# Computational optimisation of a helical minibinder against epoxyqueuosine reductase

## The target and its site

The target was epoxyqueuosine reductase, an iron–sulfur enzyme that carries out the last step in the biosynthesis of queuosine, a modified tRNA nucleoside. The sequence used may represent only one domain of the protein.

Target sequence: MSLNEIIKEFLLEKGAIKVGFANKETLAGGPPSIDLDYRLEGAKSAISFALPMNRDHIRLFLAKKDRSPHENDNIATNLKCRDLSWELATMLKSEGHLSKGCAANQKYRQEVENWQLYLHPDLSHRYMAARSGVGSFGWSGNVGIKDFGTAIMLGTAVTVAELEPTDPEPEEEQFCDQCKMCVSACPTDMFDLKKEDSVTLGGKEFKYAFRNEILRCNLCCGGITGLSTSGKWSTWSPGRYELPWEQEKLIDVAINASQGYNKRPPIPGGYVNVVNNARTYMTCGNCQIVCWGNKKETSENVKILHNSGCVIQNPDGEIRVYPAEEAAEKFEQLPVDHQVHYRQLN

The binder was a 92-residue helical minibinder, numbered separately from the target.

Starting binder sequence: GDDIIERFIKKLFPDDDGDSEKKIDYAKEFISNLQKLINKMLDEDDDDEDFMEEYQEFEKEEFKKMNDEHKEKVDILLFLIQILYSFDFFQQ

The two are predicted to dock like this:
Amino acid sequence: MSLNEIIKEFLLEKGAIKVGFANKETLAGGPPSIDLDYRLEGAKSAISFALPMNRDHIRLFLAKKDRSPHENDNIATNLKCRDLSWELATMLKSEGHLSKGCAANQKYRQEVENWQLYLHPDLSHRYMAARSGVGSFGWSGNVGIKDFGTAIMLGTAVTVAELEPTDPEPEEEQFCDQCKMCVSACPTDMFDLKKEDSVTLGGKEFKYAFRNEILRCNLCCGGITGLSTSGKWSTWSPGRYELPWEQEKLIDVAINASQGYNKRPPIPGGYVNVVNNARTYMTCGNCQIVCWGNKKETSENVKILHNSGCVIQNPDGEIRVYPAEEAAEKFEQLPVDHQVHYRQLN
Amino acid sequence: GDDIIERFIKKLFPDDDGDSEKKIDYAKEFISNLQKLINKMLDEDDDDEDFMEEYQEFEKEEFKKMNDEHKEKVDILLFLIQILYSFDFFQQ
């Protein structure tokens, strides 16, 4: 068996749903996060793979029935991607090939000028997966796989071994049919309906939605706010901020809201934020987790989300979910000293 | 113009005290050093010490250098920066 086949069987046996291979030539011309030498000096190949997420847990999360199962699965699947990449690297080293696994998240290229603005990962899992044919970009800019959609996690290992690269998915195998349900799932209207962004890897261009003012997404993913622009549904965040489009005004809201956020009662779960030793709670991710690789199931997930209601946190810390109009009425009945932690004051 | 972190800092530490640029440079250095600590933990060249103990010592040493008003503003800044990182928990 070729080394490629050995690697593929290793990963598939351990739960990977797709495996692909890239090298310096197939990645050439990309952003700094395709530089294999940054991760492992002398690396010649990257190995890309995907793990599935739990759909039953996603449904509970989208329906606003139970936040914790999906949060736990997300954390565990990210860790499994990391651990599996290191297990693979260990196996390859035992075969005489220097290799390294990759963290699934939170590791950034600090040597890139203005890295705090760009947050380039040390190695992009998305670019590896797209270029190697593990998956393809959807409109959201998440990578997806037919019959799984974007509700997957990506892992990567790098090696000095020369591995035969794999091609991007042919068009007929790509999951995204441009249904734009990911746009409908965004609470802050961040994704453009028409305007594109792109990356070029080894002479091939990959396109996805332009993201209008990413700080709007950061505020939602960070849990500060969650009320959708329509006001008819929310993420798991009880925040009810209106987010301006003008960046200076948005920054003012972000600062005010972060002060209010730190005064909210805690909730169960979360993960420790290494930046300030505080807990972060998974409240969004809708664009990724609604997309199951076909319009029928994806549109059903978005319908569930849009009918799930809005979150209210009471002064005692209890989280309750109500239909949108009832949630708005309940919020206005809360003590003013409590309300100030969840919306912009005049 | 200014990057998002510089804008956060300028809003939290307005120029009326006359050293805004020094605070921006300090905040960027602090964030860079913290990210180096995070990267070290994630690389775990094995037998890593308890990351939480290293982080707590780093935080304690940096906060010794500040008065209480600055500590509160730095805490807000760190939280805002954490929000910028939250987006990356889904796919990178």

All structures and all effects on binding described here were computed, and none was measured.

The target site combined several surfaces. One helix presented Gln247, Glu248, Ile251, Asp252, Ala254, Ile255, Ser258, Tyr261 and Asn262, a largely hydrophobic strip with two acidic residues at one end. Nearby lay a second helical segment (Ile214 to Gly222), strands around Tyr271 to Asn273 and Ala278 to Thr280, and loops containing Tyr108, Gln110, Asn114 and Val274 to Asn277.

In the starting model, binder helix 1 lay along the first strip, where Arg7 and Lys11 formed salt bridges with target Glu248, and Lys11 also with Asp252. Helix 4 supplied the longest run of contacts, and helices 2 and 3 reached the loops. This binder was the first template. Each candidate was compared with the template current at the time.

## p.Phe51Trp

The first candidate changed Phe51, in binder helix 3, which packed against target Val274. Grafting p.Phe51Trp onto the template was predicted to leave its grip on the target unchanged, so the template was kept. The modelled Trp51 made no steady contact with the target, and a hydrogen bond between binder Asp88 and target Tyr108 was also lost. The larger aromatic ring evidently found no better place here, and the original contact was probably worth little.

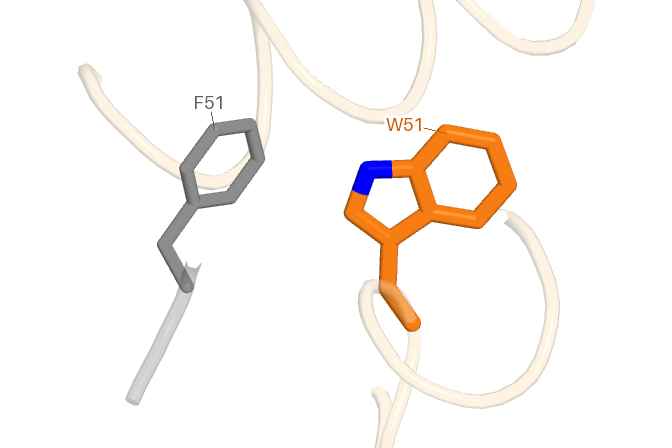
Close-up of p.Phe51Trp with the old binder laid onto the new pose, the old side chain in gray and the new one in orange; no target residue, which would be blue, is close enough to be drawn. Dashes in these pictures mark polar contacts in a single prediction; the text counts only contacts that most of the models share.

## p.Lys36Glu

Lys36, in binder helix 2, sat at the edge of the interface and only grazed target Gln110. For the p.Lys36Glu variant, the interface was predicted to bind no differently, and the template stood. Glu36 had no steady contact with the target. Reversing the charge therefore seemed to matter little where the side chain had no firm partner.

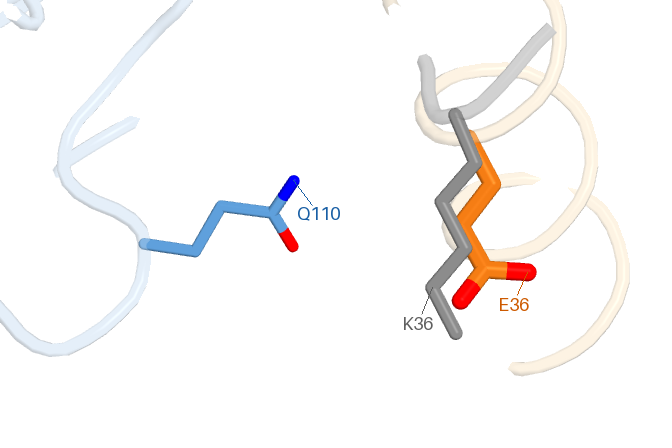
Close-up of p.Lys36Glu beside target Gln110.

## p.Gln35Glu + p.Leu80Phe

Two mutations were combined. Gln35, in helix 2, formed a backbone hydrogen bond to target Gln110 and packed against Trp115. Leu80, in helix 4, packed against target Ala254, Ile255 and Ser258. Seemingly, the predicted affinity of the p.Gln35Glu + p.Leu80Phe variant was higher than that of the template, and both mutations were carried forward.

Glu35 kept its contact with Trp115 and gained a hydrogen bond to Gln116, while Phe80 packed against Leu215 and Ala254. Binder Phe8 also gained contacts with Ala254 and Ile255, and Phe79 one with Asn262. Some contacts disappeared, including that of binder Leu34 with Val275 and a salt bridge between binder Asp43 and target Arg39. A bulky aromatic ring suits a hydrophobic patch, but the two mutations were never separated, so neither can be given the credit.

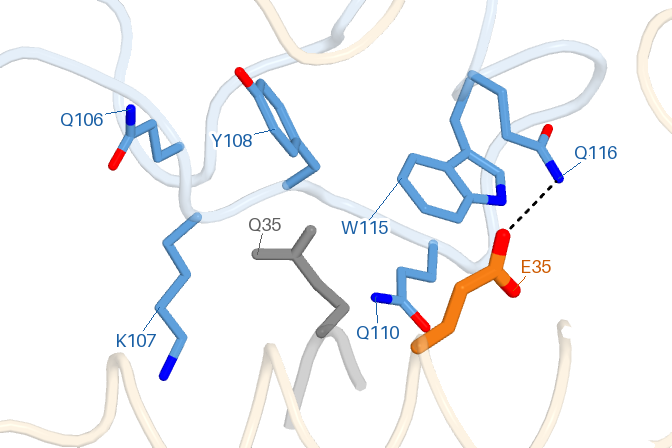
Close-up of p.Gln35Glu near target Gln110, Trp115 and Gln116.

## p.Asp3Glu + p.Glu59Gln

Asp3, in the loop before helix 1, lightly touched target Asn114 and Gln116. Glu59, in helix 3, lightly touched Asn276. When introduced into the binder together, p.Asp3Glu + p.Glu59Gln had no predicted effect on binding, and neither was kept. The longer Glu3 packed against target Glu113 and Asn114, and its side chain hydrogen-bonded to the backbone of Asn114. Gln59 made no steady contact. Elsewhere, binder Glu44 gained a hydrogen bond to target Trp86, while Met52 lost its packing on Asn277. The new polar contacts at this edge were perhaps offset by placing Glu3 close to another acidic residue, Glu113.

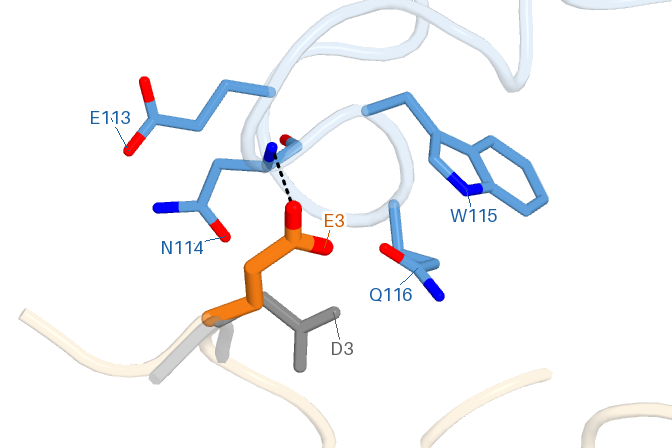
Close-up of p.Asp3Glu near target Glu113, Asn114 and Gln116.

## p.Phe51Trp + p.Leu84Ala

The tryptophan at position 51 was tried again, now with a mutation in helix 4. In this template Phe51 only brushed target Val274, whereas Leu84 packed against Gln116 and Asn218. With p.Phe51Trp + p.Leu84Ala on the binder, predicted affinity was matched to that of the template, which remained in place.

Trp51 now packed against target Asn273 and Val274. Ala84 lost the leucine's packing, but its backbone hydrogen-bonded to Tyr108. Contacts were also exchanged along helix 4: Ile76 gained Ile255, while Ile83 lost Ile224. Gains and losses may have balanced, although the pair does not show what either mutation did alone.

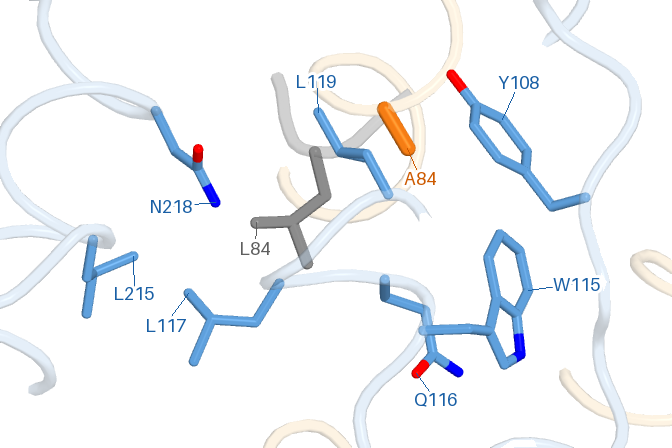
Close-up of p.Leu84Ala near target Tyr108, Gln116 and Asn218.

## p.Phe79Val

Phe79, in helix 4, faced the target helix that carries Ser258 to Asn262, but packed steadily only against Asn262. On entry of p.Phe79Val, predicted binding improved relative to the template, and the mutation was carried forward. Val79 packed against target Ser258, Tyr261 and Asn262. Binder Ile83 also gained a contact with Tyr261, and Phe90 one with Cys221. As this was a single mutation, the predicted gain belongs to it. A smaller hydrophobic side chain probably fitted this surface more closely than the large ring did.

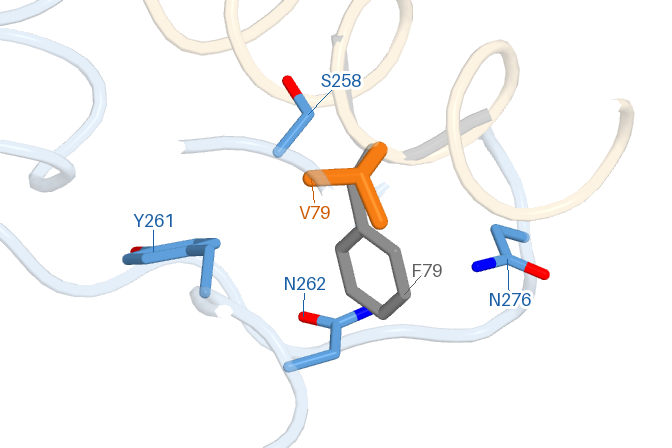
Close-up of p.Phe79Val near target Ser258, Tyr261 and Asn262.

## p.Val79His

The next candidate changed the same position, where Val79 now packed against target Ser258, Tyr261 and Asn262. Grafting p.Val79His onto the template was predicted to loosen its grip on the target, and valine was retained. His79 formed a hydrogen bond to Asn262 and packed against it, but no longer packed against Ser258 or Tyr261. The polar contact apparently did not repay the lost hydrophobic packing.

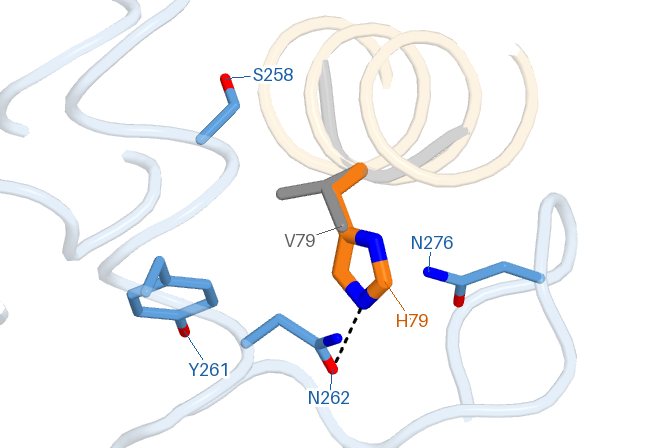
Close-up of p.Val79His near target Ser258, Tyr261 and Asn262.

## p.Met52Asp + p.Ser86Met

Met52, in helix 3, packed against target Val272 and Asn277. Ser86, in helix 4, lay close to Cys221, Gly222, Tyr271, Asn273 and Thr280 without a firm contact to any of them. For the p.Met52Asp + p.Ser86Met variant, the interface was predicted to bind no differently, and the template was unchanged. Asp52 made no steady contact, whereas Met86 packed against Cys221, Gly222 and Thr280. A loss of hydrophobic contact at one position may have been offset by a gain at the other, but the individual effects remain unknown.

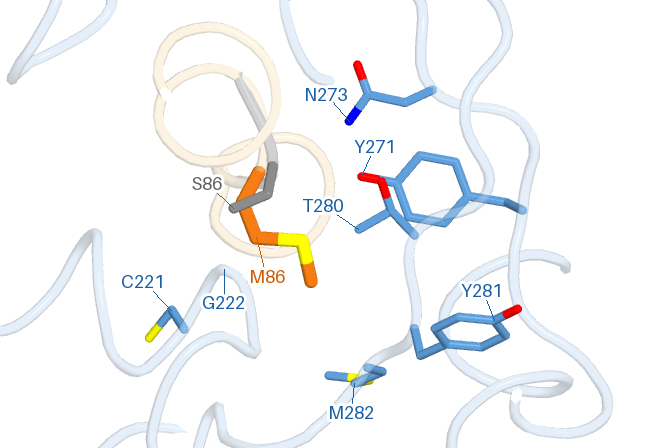
Close-up of p.Ser86Met near target Cys221, Gly222 and Thr280.

## p.Glu59Gln + p.Leu78Lys

Glu59 had no steady partner in the current template. Leu78, in helix 4, packed against target Asn276. Seemingly, the predicted affinity of the p.Glu59Gln + p.Leu78Lys variant was lower than that of the template, and both mutations were dropped.

Gln59 still had no steady contact, and Lys78 only skimmed Val275 and Asn276. Binder Met52 also lost Asn277, and Tyr55 lost Asn276. Replacing a hydrophobic residue with a charged one is the likelier cause, since p.Glu59Gln had accompanied a neutral result earlier. That inference falls short of proof, because p.Leu78Lys was not tested alone.

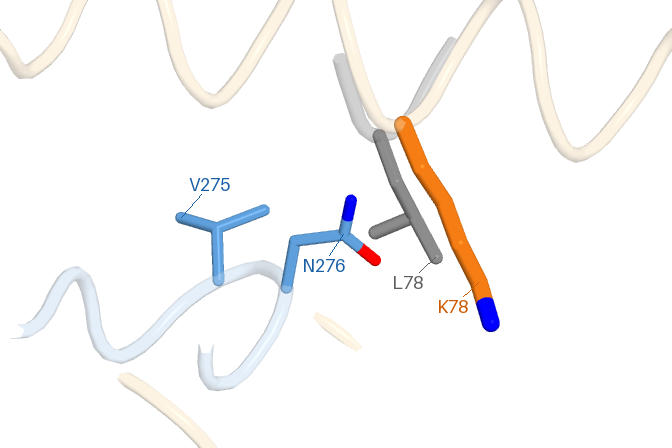
Close-up of p.Leu78Lys near target Val275 and Asn276.

## p.Ser86Arg

Ser86 was still surrounded by target Cys221, Gly222, Tyr271, Asn273 and Thr280, with only loose contacts. When introduced into the binder, p.Ser86Arg had no predicted effect on binding, and serine stayed. Arg86 hydrogen-bonded to target Asn218 and packed against Asn218, Cys221 and Gly222. Against this, binder Phe87 lost its packing on Asn218, and Asp3 its packing on Asn114. The contacts suggest an exchange of partners, with no clear net advantage.

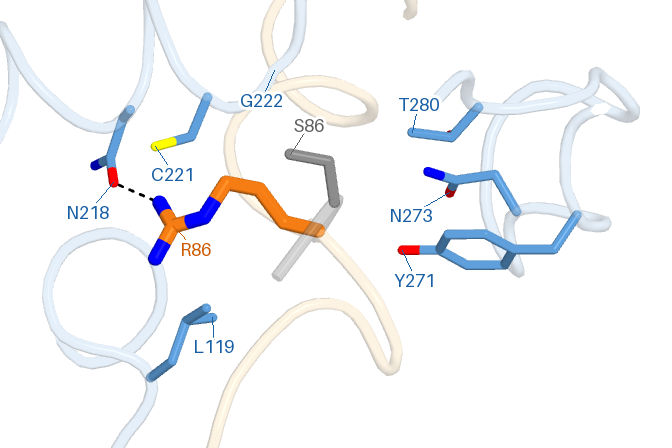
Close-up of p.Ser86Arg near target Asn218, Cys221 and Gly222.

## p.Asp45Val + p.Phe89His

Asp45, in a loop, made no steady contact with the target. Phe89, near the end of helix 4, packed against target Tyr271, Thr280, Tyr281 and Met282, and its backbone hydrogen-bonded to Asn74. With p.Asp45Val + p.Phe89His on the binder, predicted affinity was matched to that of the template, and neither mutation was adopted. Val45 remained without a contact. His89 packed against Tyr271 and Met282 and formed a side-chain hydrogen bond to Tyr271, while its backbone bonded to Asn78 instead of Asn74. The new polar contact may have made up for the reduced packing.

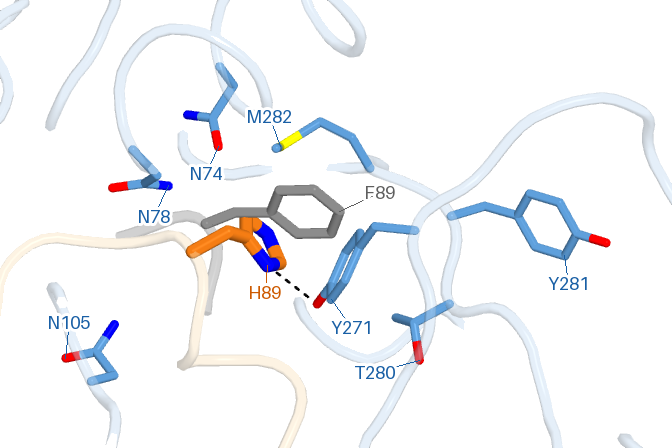
Close-up of p.Phe89His near target Asn78, Tyr271 and Met282.

## p.Phe89Gly

A more drastic change at the same position removed the Phe89 side chain, and with it the means of packing against Tyr271, Thr280, Tyr281 and Met282. On entry of p.Phe89Gly, predicted binding persisted unchanged relative to the template, which was kept. Gly89 came only loosely near target Gly285 and Gln288. The neighbouring binder Asp88 gained packing on Cys221 and Met282, and its side chain hydrogen-bonded to the backbone of Thr283. These new contacts may have compensated for the missing ring.

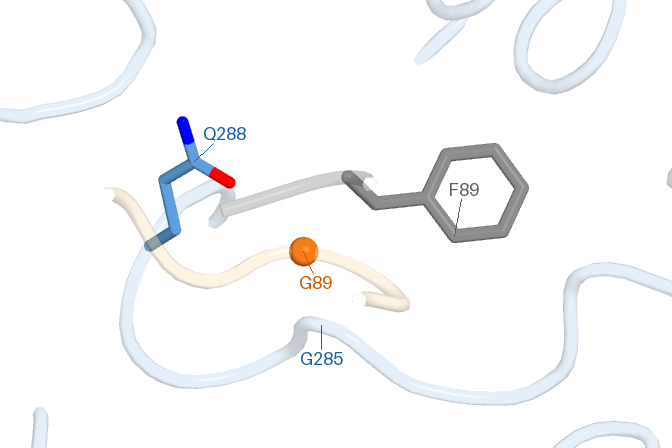
Close-up of p.Phe89Gly near target Gly285 and Gln288, with the old binder laid onto the new pose.

## p.Arg7Lys + p.Phe8Leu

Both mutations lay in helix 1. Arg7 formed a salt bridge with target Glu248, hydrogen-bonded to Gln247, and packed against Gln247 and Ile251. Phe8 packed against Ala254 and Ile255. Grafting p.Arg7Lys + p.Phe8Leu onto the template was predicted to loosen its grip on the target, and both original residues were retained.

Lys7 kept the hydrogen bond to Gln247 and the packing on Ile251, but not the salt bridge. Leu8 kept Ile255 and lost Ala254. In helix 4, Val79 lost Asn262 and Ile83 lost Tyr261. The smaller, non-aromatic leucine may have covered the hydrophobic strip less well, but the pair does not reveal which mutation did the damage.

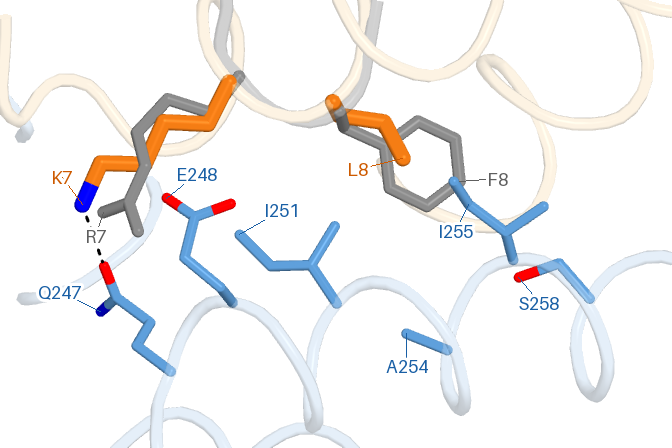
Close-up of p.Arg7Lys + p.Phe8Leu near target Gln247, Glu248, Ala254 and Ile255.

## p.Asp3Ser

In the current template, Asp3 packed against target Asn114. For the p.Asp3Ser variant, the interface was predicted to bind no differently, and aspartate was kept. Ser3 barely reached Asn114. Binder Ile4 gained a contact with Gln247, while Phe90 lost Cys221. Together with the earlier glutamate, this suggested that neither length nor charge was critical at position 3.

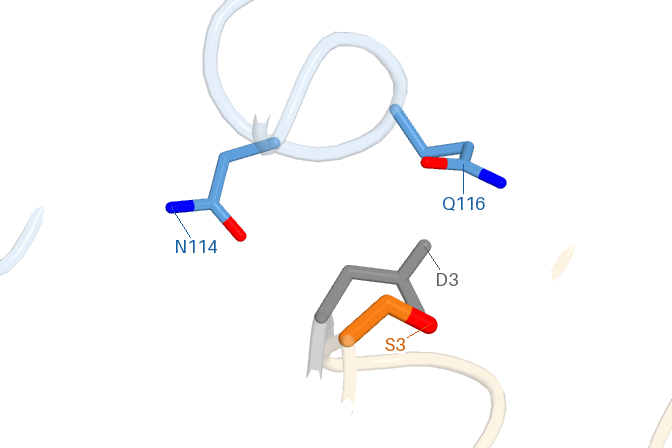
Close-up of p.Asp3Ser near target Asn114 and Gln116.

## p.Arg7Gln + p.Phe87Tyr

Arg7 again held Glu248 through a salt bridge and contacted Gln247 and Ile251. Phe87, in helix 4, packed against target Cys217, Asn218 and Cys221. Seemingly, the predicted affinity of the p.Arg7Gln + p.Phe87Tyr variant was the same as that of the template, so neither was carried forward.

The uncharged Gln7 lost the salt bridge but kept its hydrogen bond to Gln247 and its packing on Ile251. Tyr87 hydrogen-bonded to Arg211 and packed against Ile214, Cys217 and Asn218. The added polar contact of Tyr87 may have offset the lost charge pairing, though the two effects were not separated.

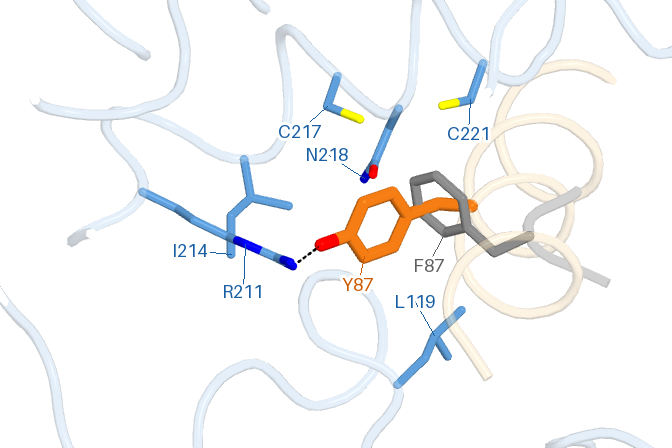
Close-up of p.Phe87Tyr near target Arg211, Ile214, Cys217 and Asn218.

## p.Asp48Phe + p.Asp75Gln

Neither original residue touched the target steadily: Asp48 lay in helix 3 and Asp75 in helix 4. When introduced into the binder together, p.Asp48Phe + p.Asp75Gln were predicted to improve binding to the target, and both were carried forward.

Phe48 packed against target Val274, while Gln75 made only a passing contact with Asn276. In helix 2, the Asn39 side chain gained a hydrogen bond to the backbone of Tyr108, and Leu42 gained packing on Tyr108. Val79 lost Asn262 but kept Ser258 and Tyr261. A hydrophobic ring beside Val274 is a plausible source of the gain, although the contribution of p.Asp75Gln was not isolated.

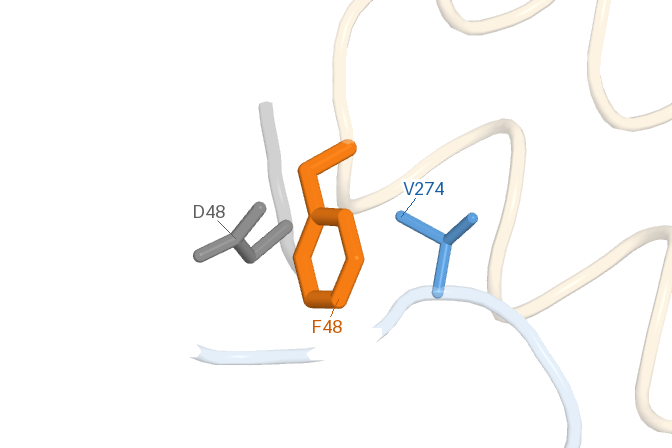
Close-up of p.Asp48Phe near target Val274, with the old binder laid onto the new pose.

## p.Val79His in the updated template

The histidine was tested once more, now against a Val79 that packed on target Ser258 and Tyr261. With p.Val79His on the binder, predicted affinity decreased relative to the template, and valine was kept. His79 again hydrogen-bonded to Asn262 and packed against it, leaving Ser258 and Tyr261. Binder Phe8 also lost Ile251, and Asn39 lost its bond to the backbone of Tyr108. The repeated result strengthened the inference that this position favours hydrophobic packing over a polar contact.

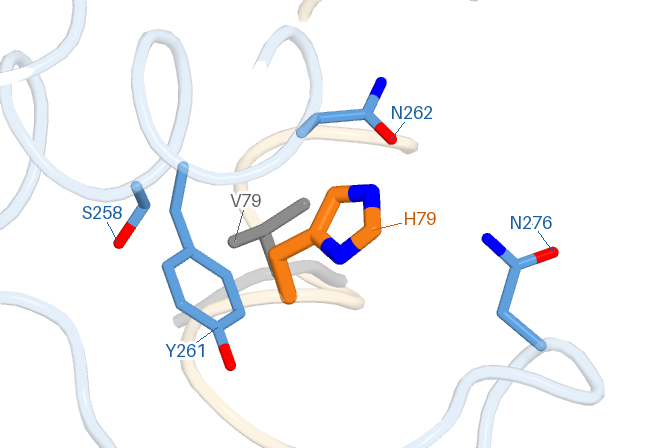
Close-up of p.Val79His in the updated template, near target Ser258, Tyr261 and Asn262.

## The final design

The best design overall was the template carrying p.Gln35Glu, p.Asp48Phe, p.Asp75Gln, p.Phe79Val and p.Leu80Phe. It was predicted to bind far better than the starting binder, and its modelled interface was a confident one.

Final binder sequence: GDDIIERFIKKLFPDDDGDSEKKIDYAKEFISNLEKLINKMLDEDDDFEDFMEEYQEFEKEEFKKMNDEHKEKVQILLVFIQILYSFDFFQQ

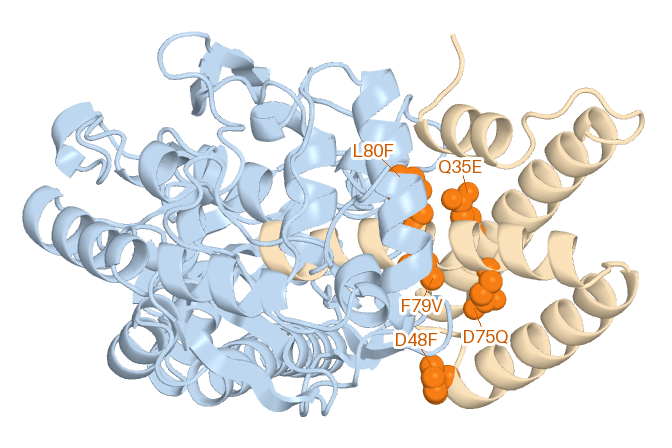
The whole final complex, with the target in pale blue, the binder in pale orange, and the side chains that differ from the start shown as orange spheres.

## What this target wants from a binder

The predictions favoured a hydrophobic core flanked by selected polar contacts. The clearest lesson came from position 79, where a compact hydrophobic residue was needed against target Ser258 and Tyr261. Valine was preferred to phenylalanine, and histidine was unfavourable twice despite its hydrogen bond to Asn262.

Around this point, Phe8 and Phe80 covered the strip near Ala254, and Phe48 packed on Val274. Aromatic side chains appeared suitable at all three positions, but each was tested only alongside another mutation. At position 35, glutamate was compatible with the best design, though its own contribution is likewise unknown. In helix 1, Arg7 and Lys11 matched the acidic Glu248 and Asp252. Lys11 was never varied, and losing the Arg7 salt bridge was tolerated when glutamine came with Tyr87, so that salt bridge should not be considered indispensable.

Other positions were more forgiving. Changes at 3, 36, 51, 86 and 89 had no predicted effect on binding, alone or in combination, even when new contacts formed. A new contact was therefore not a reliable sign of a better binder. The predictions advise against a polar residue at position 79 and, more tentatively, against lysine at 78 or the joint replacement of Arg7 and Phe8 by lysine and leucine.